The target is a DUF1488 domain-containing protein from Rhizobacter sp. Root1221.

Target sequence: MRQLRRHPSPQPGRSARLFTRSLAMTTPFPAFFHPDSKAVRFSVLIDDQPVGASITQSTLHYRFRPTSVNEDPLETYTANAKQIEDAVRRRVAEGSLEPVMVREFDLRQGV

Starting nanobody, numbered sequentially along its chain: DVQLVESGGGLVQPGGSLRLSCAASESIENIFAMAWYRQGPGEQRELVAVIAWGGIKIYADSVKGRFTISRDNAKNMVYLLMSNLRPEDTAVYYCNRFRRGPWGQGTQVTVSS

Computed backbone of the complex, before any changes:
């Protein structure tokens, strides 16, 4: 029996946006500490797409734990994740491309 | 500007296995996510698997449980181990940064008796 070769074909042309819509990756990736860069690496879900980002151990310390010693930067990130992720969202809205390297200036928000 | 070369495709019987390789010209450690895509005859290119920072892996539903993506940062390599292959897995497979073009030549996988 000869195999039939007909497959459904999309009618639209060769749109690059089809790649982005075929991704079923709707969950942000877990954060982790990356020793070589001395930064926490994480992602933020923006418009159902994960955006990669990082924040250095020194930025975490200076901003959130300035009087601590031996603090864990991943715990510091986790405790402040909402503020840090909001900074990534603002950077992306302003046109930044991944990975977004979060700076102390990006964290300047009132309490 | 990262050059990516896919290899490891071939002809395989249904139920067989193949490992695809993707060699990068530059370090991939600082790339947030790498992905495998495929394009079957008369079809649009579709995402197959993603590997991101921290070793996080995401798969299309059609390949989940059969395919495994991995990366070796020391060798600048990304792999796709394909098991229990089916005729519908027949496609040209491409490696790239997640959500990036342009595309290389890819590697042909043909699953046929």
């Amino acid at each position: 029996m000869r195999q039939l070769r007909r497959h459904p074909s999309p009618q639209p042309g060769r749109s690059a946006r089809l790649f982005t819509r075929s991704l079923a990756m709707t969950t942000p990736f877990p954060a982790f500490f990356h020793p070589d860069s001395k930064a926490v690496r994480f992602s933020v879900l923006i418009d159902d797409q994960p955006v990669g980002a990082s924040i250095t151990q020194s930025t975490l310390h200076y901003r959130f734990r300035p009087t601590s010693v031996n603090e864990d930067p991943l715990e510091t990130y986790t405790a402040n994740a909402k503020q840090i992720e909001d900074a990534v969202r603002r950077r992306v809205a302003e046109g930044s491309l991944e990975p977004v390297m979060v700076r102390e200036f990006d964290l300047r928000q009132g309490v | 500007d990262v050059q990516l070369v896919e290899s490891g495709g071939g002809l395989v019987q249904p139920g067989g296995s193949l490992r695809l390789s993707c060699a990068a010209s530059e370090s991939i450690e600082n790339i947030f996510a790498m992905a495998w895509y495929r394009q079957g005859p008369g079809e649009q290119r579709e995402l197959v698997a993603v590997i991101a920072w921290g070793g996080i892996k995401i798969y299309a539903d059609s390949v989940k449980g059969r395919f495994t993506i991995s990366r070796d940062n020391a060798k600048n390599m990304v792999y796709l181990l394909m098991s229990n292959l089916r005729p519908e897995d027949t496609a040209v497979y491409y490696c790239n940064r997640f959500r990036r073009g342009p595309w290389g030549q890819g590697t042909q996988v043909t699953v046929s008796s």

All structures and binding effects here are a prediction model's presumably reasonable guesses, and none has been measured.

What does E29→D do in the nanobody's CDR1?

The modelled interaction gets stronger. E29 sits near a like charge, target D36, whereas the shorter aspartate forms a salt bridge and a backbone hydrogen bond with target R41. Trading repulsion for attraction probably explains the gain, although the pose shifts and binder I58 loses target F29. This candidate becomes the best design so far.

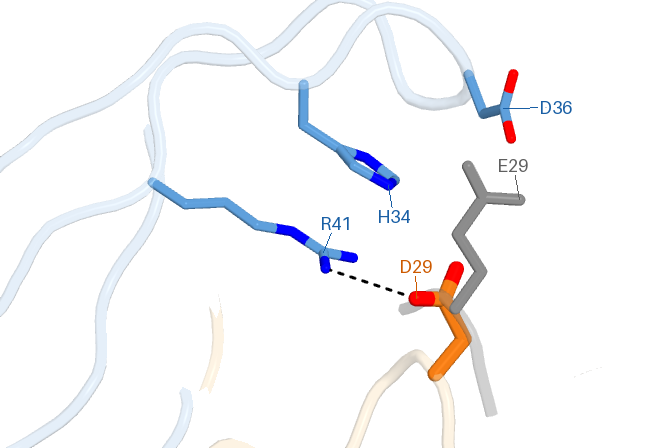
E29→D near target H34, D36 and R41, with the old side chain gray, the new one orange and target residues blue. Each close-up shows one of several predicted models, with close polar atoms joined by dashes; only those that persist from model to model count as bonds in the text.

How does R99→L fare in CDR3?

Computed binding stays about level, so R99 remains. The arginine hydrogen-bonds to target Q49 and the P50 backbone and forms a salt bridge with target E98. Leucine gives up the salt bridge but lies against Q49 and P50, with a backbone hydrogen bond to Q49. Extra packing, here and elsewhere, may offset the loss.

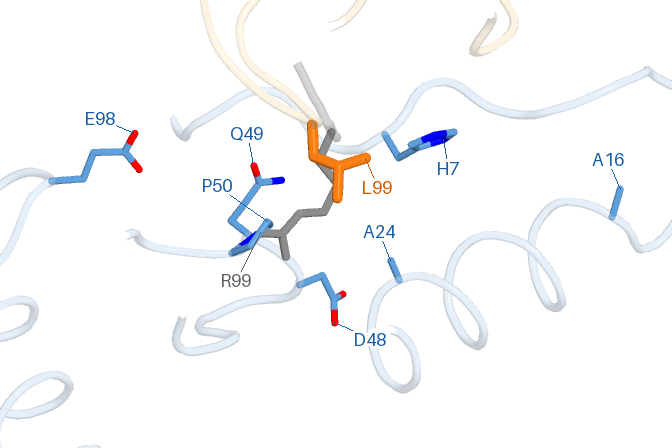
R99→L with target Q49, P50 and E98.

What happens with D29→P in CDR1?

The modelled interaction gets much weaker, and no reliable pose emerges. Proline has neither a charge nor a backbone NH and restricts the loop's shape, so it probably cannot replace aspartate's links to target R41. D29 stays.

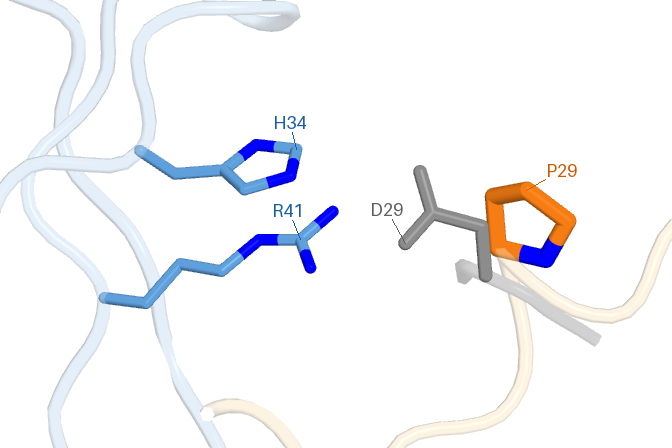
D29→P on the earlier pose, beside target H34 and R41.

What about G54→R in CDR2?

Computed binding drops sharply, leaving the nanobody's placement uncertain. The glycine only grazes target F32. A long, charged side chain may not fit there, or the turn may need glycine's flexibility. The change is discarded.

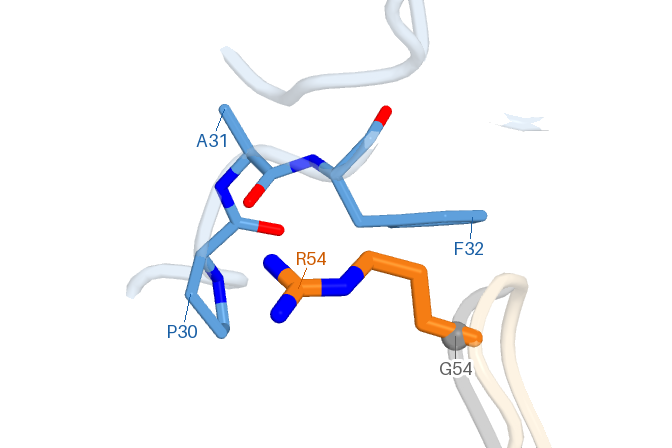
G54→R on the earlier pose, near target P30, A31 and F32.

How does G55→D/R99→K/R100→Y, spanning CDR2 and CDR3, compare?

Computed binding goes up substantially, making this the best design so far. Lysine keeps arginine's links to target E98 and the P50 backbone, but exchanges target Q49 for packing against L18. Position 55 has no consistent contact before or after, and position 100 only skims the target. In the shifted pose, binder I58 regains target F29. These modest differences do not explain so large a gain, and no single change can take the credit.

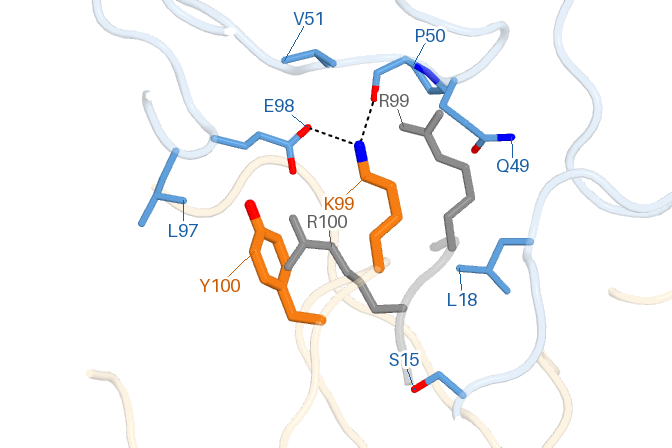
R99→K and R100→Y with target L18, Q49, P50, L97 and E98.

What comes of I58→M/F98→I/Y100→E, also in CDR2 and CDR3?

The modelled interaction weakens greatly, and all three are set aside. Methionine preserves position 58's packing with target L23 and F29. Isoleucine, however, loses the phenylalanine's contacts with target L18 and L23, E100 finds no stable partner, and binder K99 loses its hydrogen bond and salt bridge. The damage seems centred on CDR3, though the changes cannot be separated.

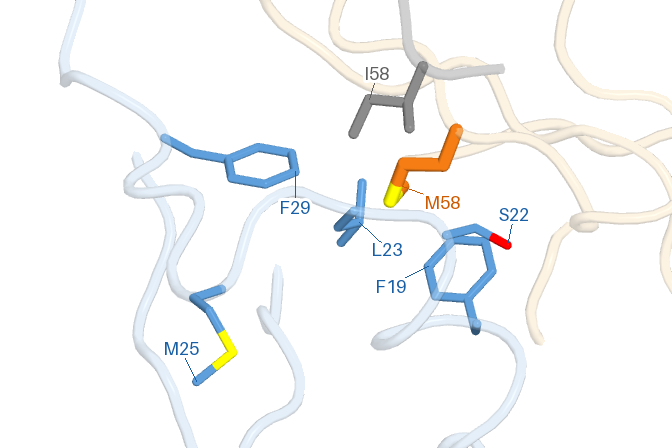
I58→M among target F19, L23, M25 and F29.

What is the effect of W53→N in CDR2?

Computed binding falls steeply, with no dependable pose. Tryptophan spreads its rings across target F32, R41, A53 and P99, a surface that a small, polar asparagine is unlikely to cover. W53 is retained.

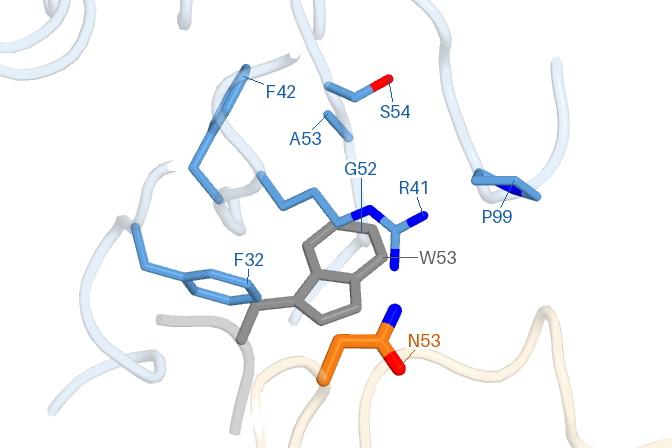
W53→N with target F32, R41, A53 and P99.

Where does F32→L in the nanobody's CDR1 lead?

The modelled interaction is essentially unchanged, and the phenylalanine stays. Both side chains rest against target F29, S43, P50 and G52, with leucine touching V51 in place of E98. This site appears to need hydrophobic bulk more than an aromatic ring.

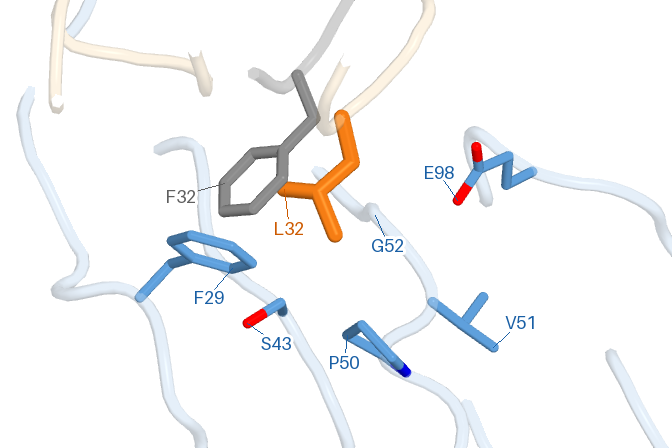
F32→L among target F29, S43, P50, V51, G52 and E98.

How does CDR2 respond to A52→E/W53→V/G54→Y?

Computed binding goes far down, and the model cannot settle on a pose. The candidate puts a charge where alanine meets target F29, shrinks the tryptophan and replaces glycine with a bulky ring. Any of these could hurt, and earlier single changes at 53 and 54 also fare badly. None is kept.

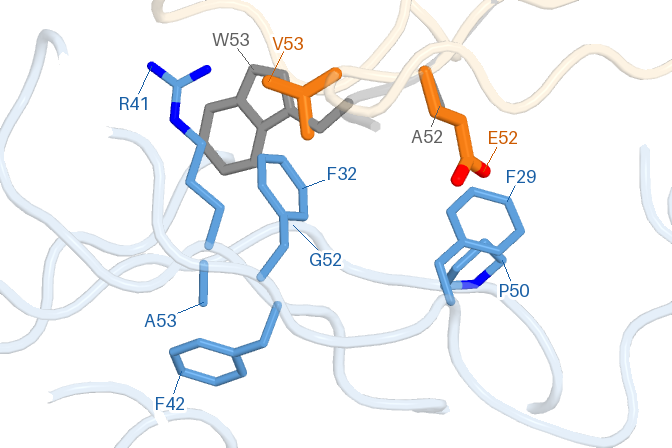
W53→V and A52→E on the earlier pose, near target F29, F32, R41 and A53.

What does F32→Y do in the nanobody's CDR1?

The modelled interaction becomes far weaker, with no trustworthy pose, so F32 remains. Tyrosine adds just a hydroxyl to the ring lying against target F29, S43, P50, G52 and E98. Since leucine is tolerated, the site may lack room or a hydrogen-bonding partner for that polar tip.

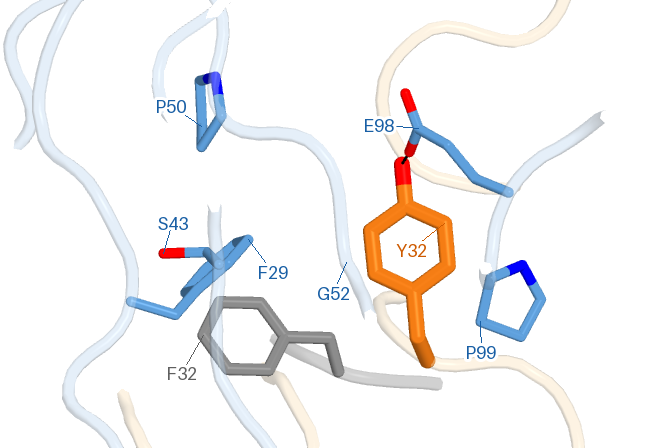
F32→Y with target F29, S43, P50, G52 and E98.

How does F98→L play out in CDR3?

Computed binding goes down, and the change is dropped. Phenylalanine lies against target L18 and L23, while leucine reaches only T20. As the pose moves, binder K99 loses its links to target P50 and E98. New packing elsewhere apparently does not compensate.

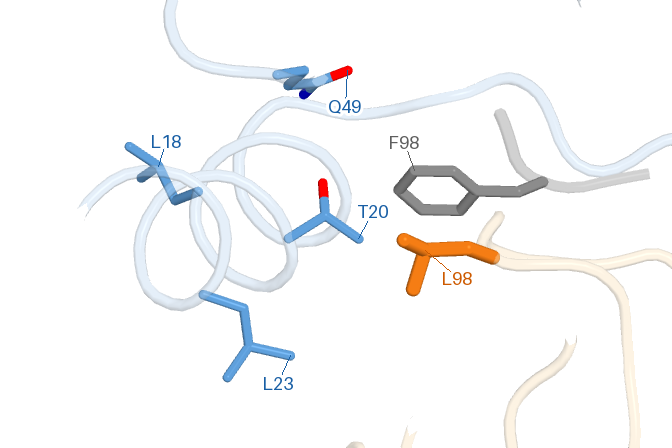
F98→L near target L18, T20 and L23.

And F98→M in the same loop?

The modelled interaction gets weaker, so this is not adopted. Methionine touches target P50 instead of L18 and L23, while binder L47 and I58 pick up target F19 and T27. A flexible hydrophobic chain seems a poor substitute for a broad ring.

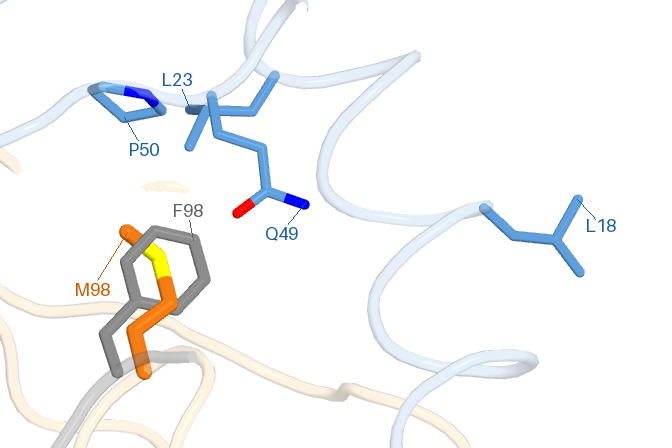
F98→M near target L18, L23 and P50.

What follows from F98→T?

Computed binding declines, and F98 stays. The small, polar threonine makes no lasting target contact, probably because it is too short to reach the leucines that phenylalanine touches.

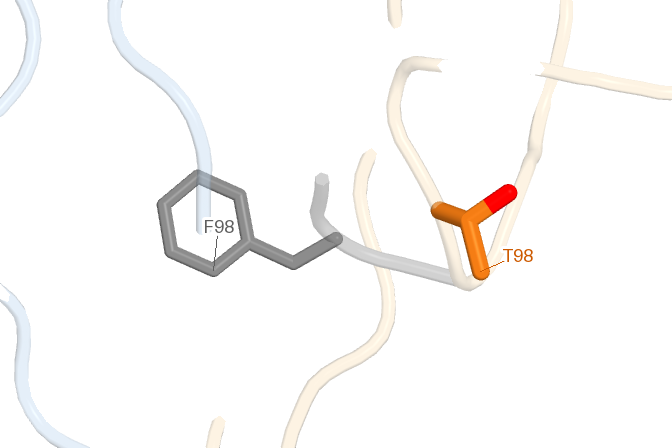
F98→T with the old binder laid onto the new pose and no target residue close enough to draw.

What does N30→E/A52→F/K99→Y bring across the three CDRs?

The modelled interaction holds roughly steady, and the best design so far stands. Position 30 goes from hydrogen-bonding with target R41 to merely brushing it and P99. F52 adds target L23 and P50 to alanine's contact with F29, though binder I58 loses F29. Y99 keeps the bond to the target P50 backbone, leaves L18 and packs against E98 without a salt bridge. Gains and losses may cancel.

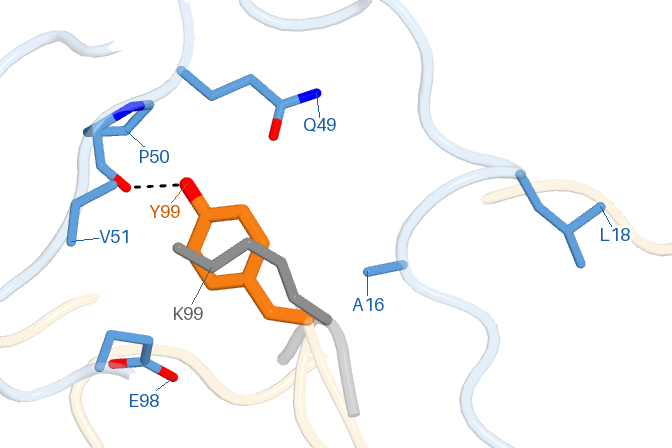
K99→Y with target L18, P50 and E98.

What is the result of Y59→R in CDR2?

Computed binding hardly moves, and Y59 is kept. Neither side chain consistently touches the target, which probably explains why the added charge matters little.

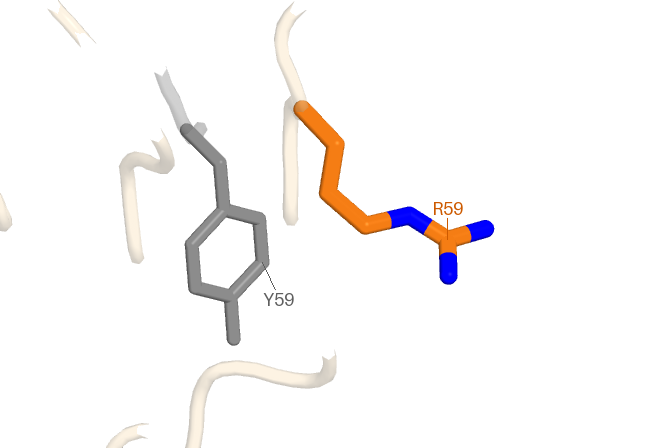
Y59→R, with no target residue close enough to draw.

How does F98→W fare in CDR3?

The modelled interaction gets stronger, and the change is kept. Tryptophan gives up target L18 but retains L23 and adds F29 and P50. Its larger ring system appears to bridge these hydrophobic residues, consistent with the poorer showing of leucine, methionine and threonine.

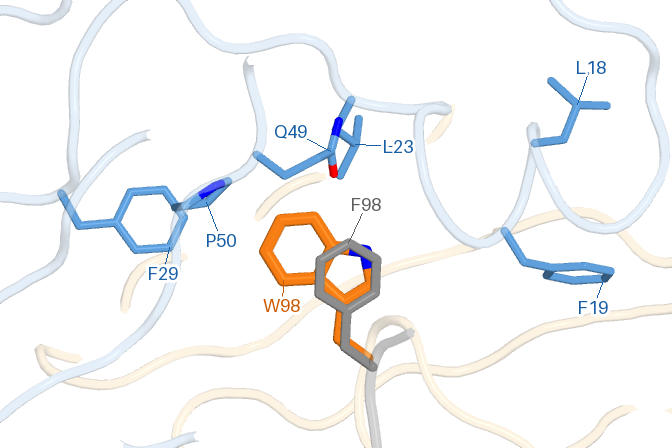
F98→W among target L18, L23, F29 and P50.

Which design comes out best overall?

It is this last candidate, carrying E29→D/G55→D/F98→W/R99→K/R100→Y. Its computed binding is far above that of the starting nanobody, and its interface is predicted with confidence.

Final sequence: DVQLVESGGGLVQPGGSLRLSCAASESIDNIFAMAWYRQGPGEQRELVAVIAWGDIKIYADSVKGRFTISRDNAKNMVYLLMSNLRPEDTAVYYCNRWKYGPWGQGTQVTVSS

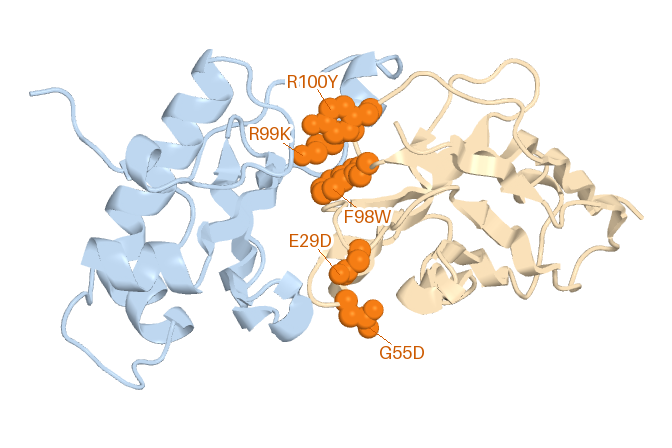
The final complex, with the target pale blue, the binder pale orange and side chains that differ from the start as orange spheres.

What does this target want from a binder?

The predictions favor broad hydrophobic packing with a few well-placed polar links. Binder position 98 does best with a large aromatic, especially tryptophan, against target L23, F29 and P50. Binder W53 covers target F32, R41, A53 and P99, and binder position 32 takes phenylalanine or leucine beside target F29 and P50. The nanobody's A52, I56 and I58 also gather around target F29, while its framework residues Y37, Q44 and L47 meet target F19, S15 and L23, respectively.

At binder position 29, the favored residue is aspartate, which pairs with target R41 and, in the final model, hydrogen-bonds to H34. Binder K99 links to target E98 and the P50 backbone, although uncharged residues at 99 appear tolerable in the candidates tried.

The predictions argue against proline at binder position 29, tyrosine at 32, small replacements at 53, bulky ones for G54, and smaller, nonaromatic side chains at 98.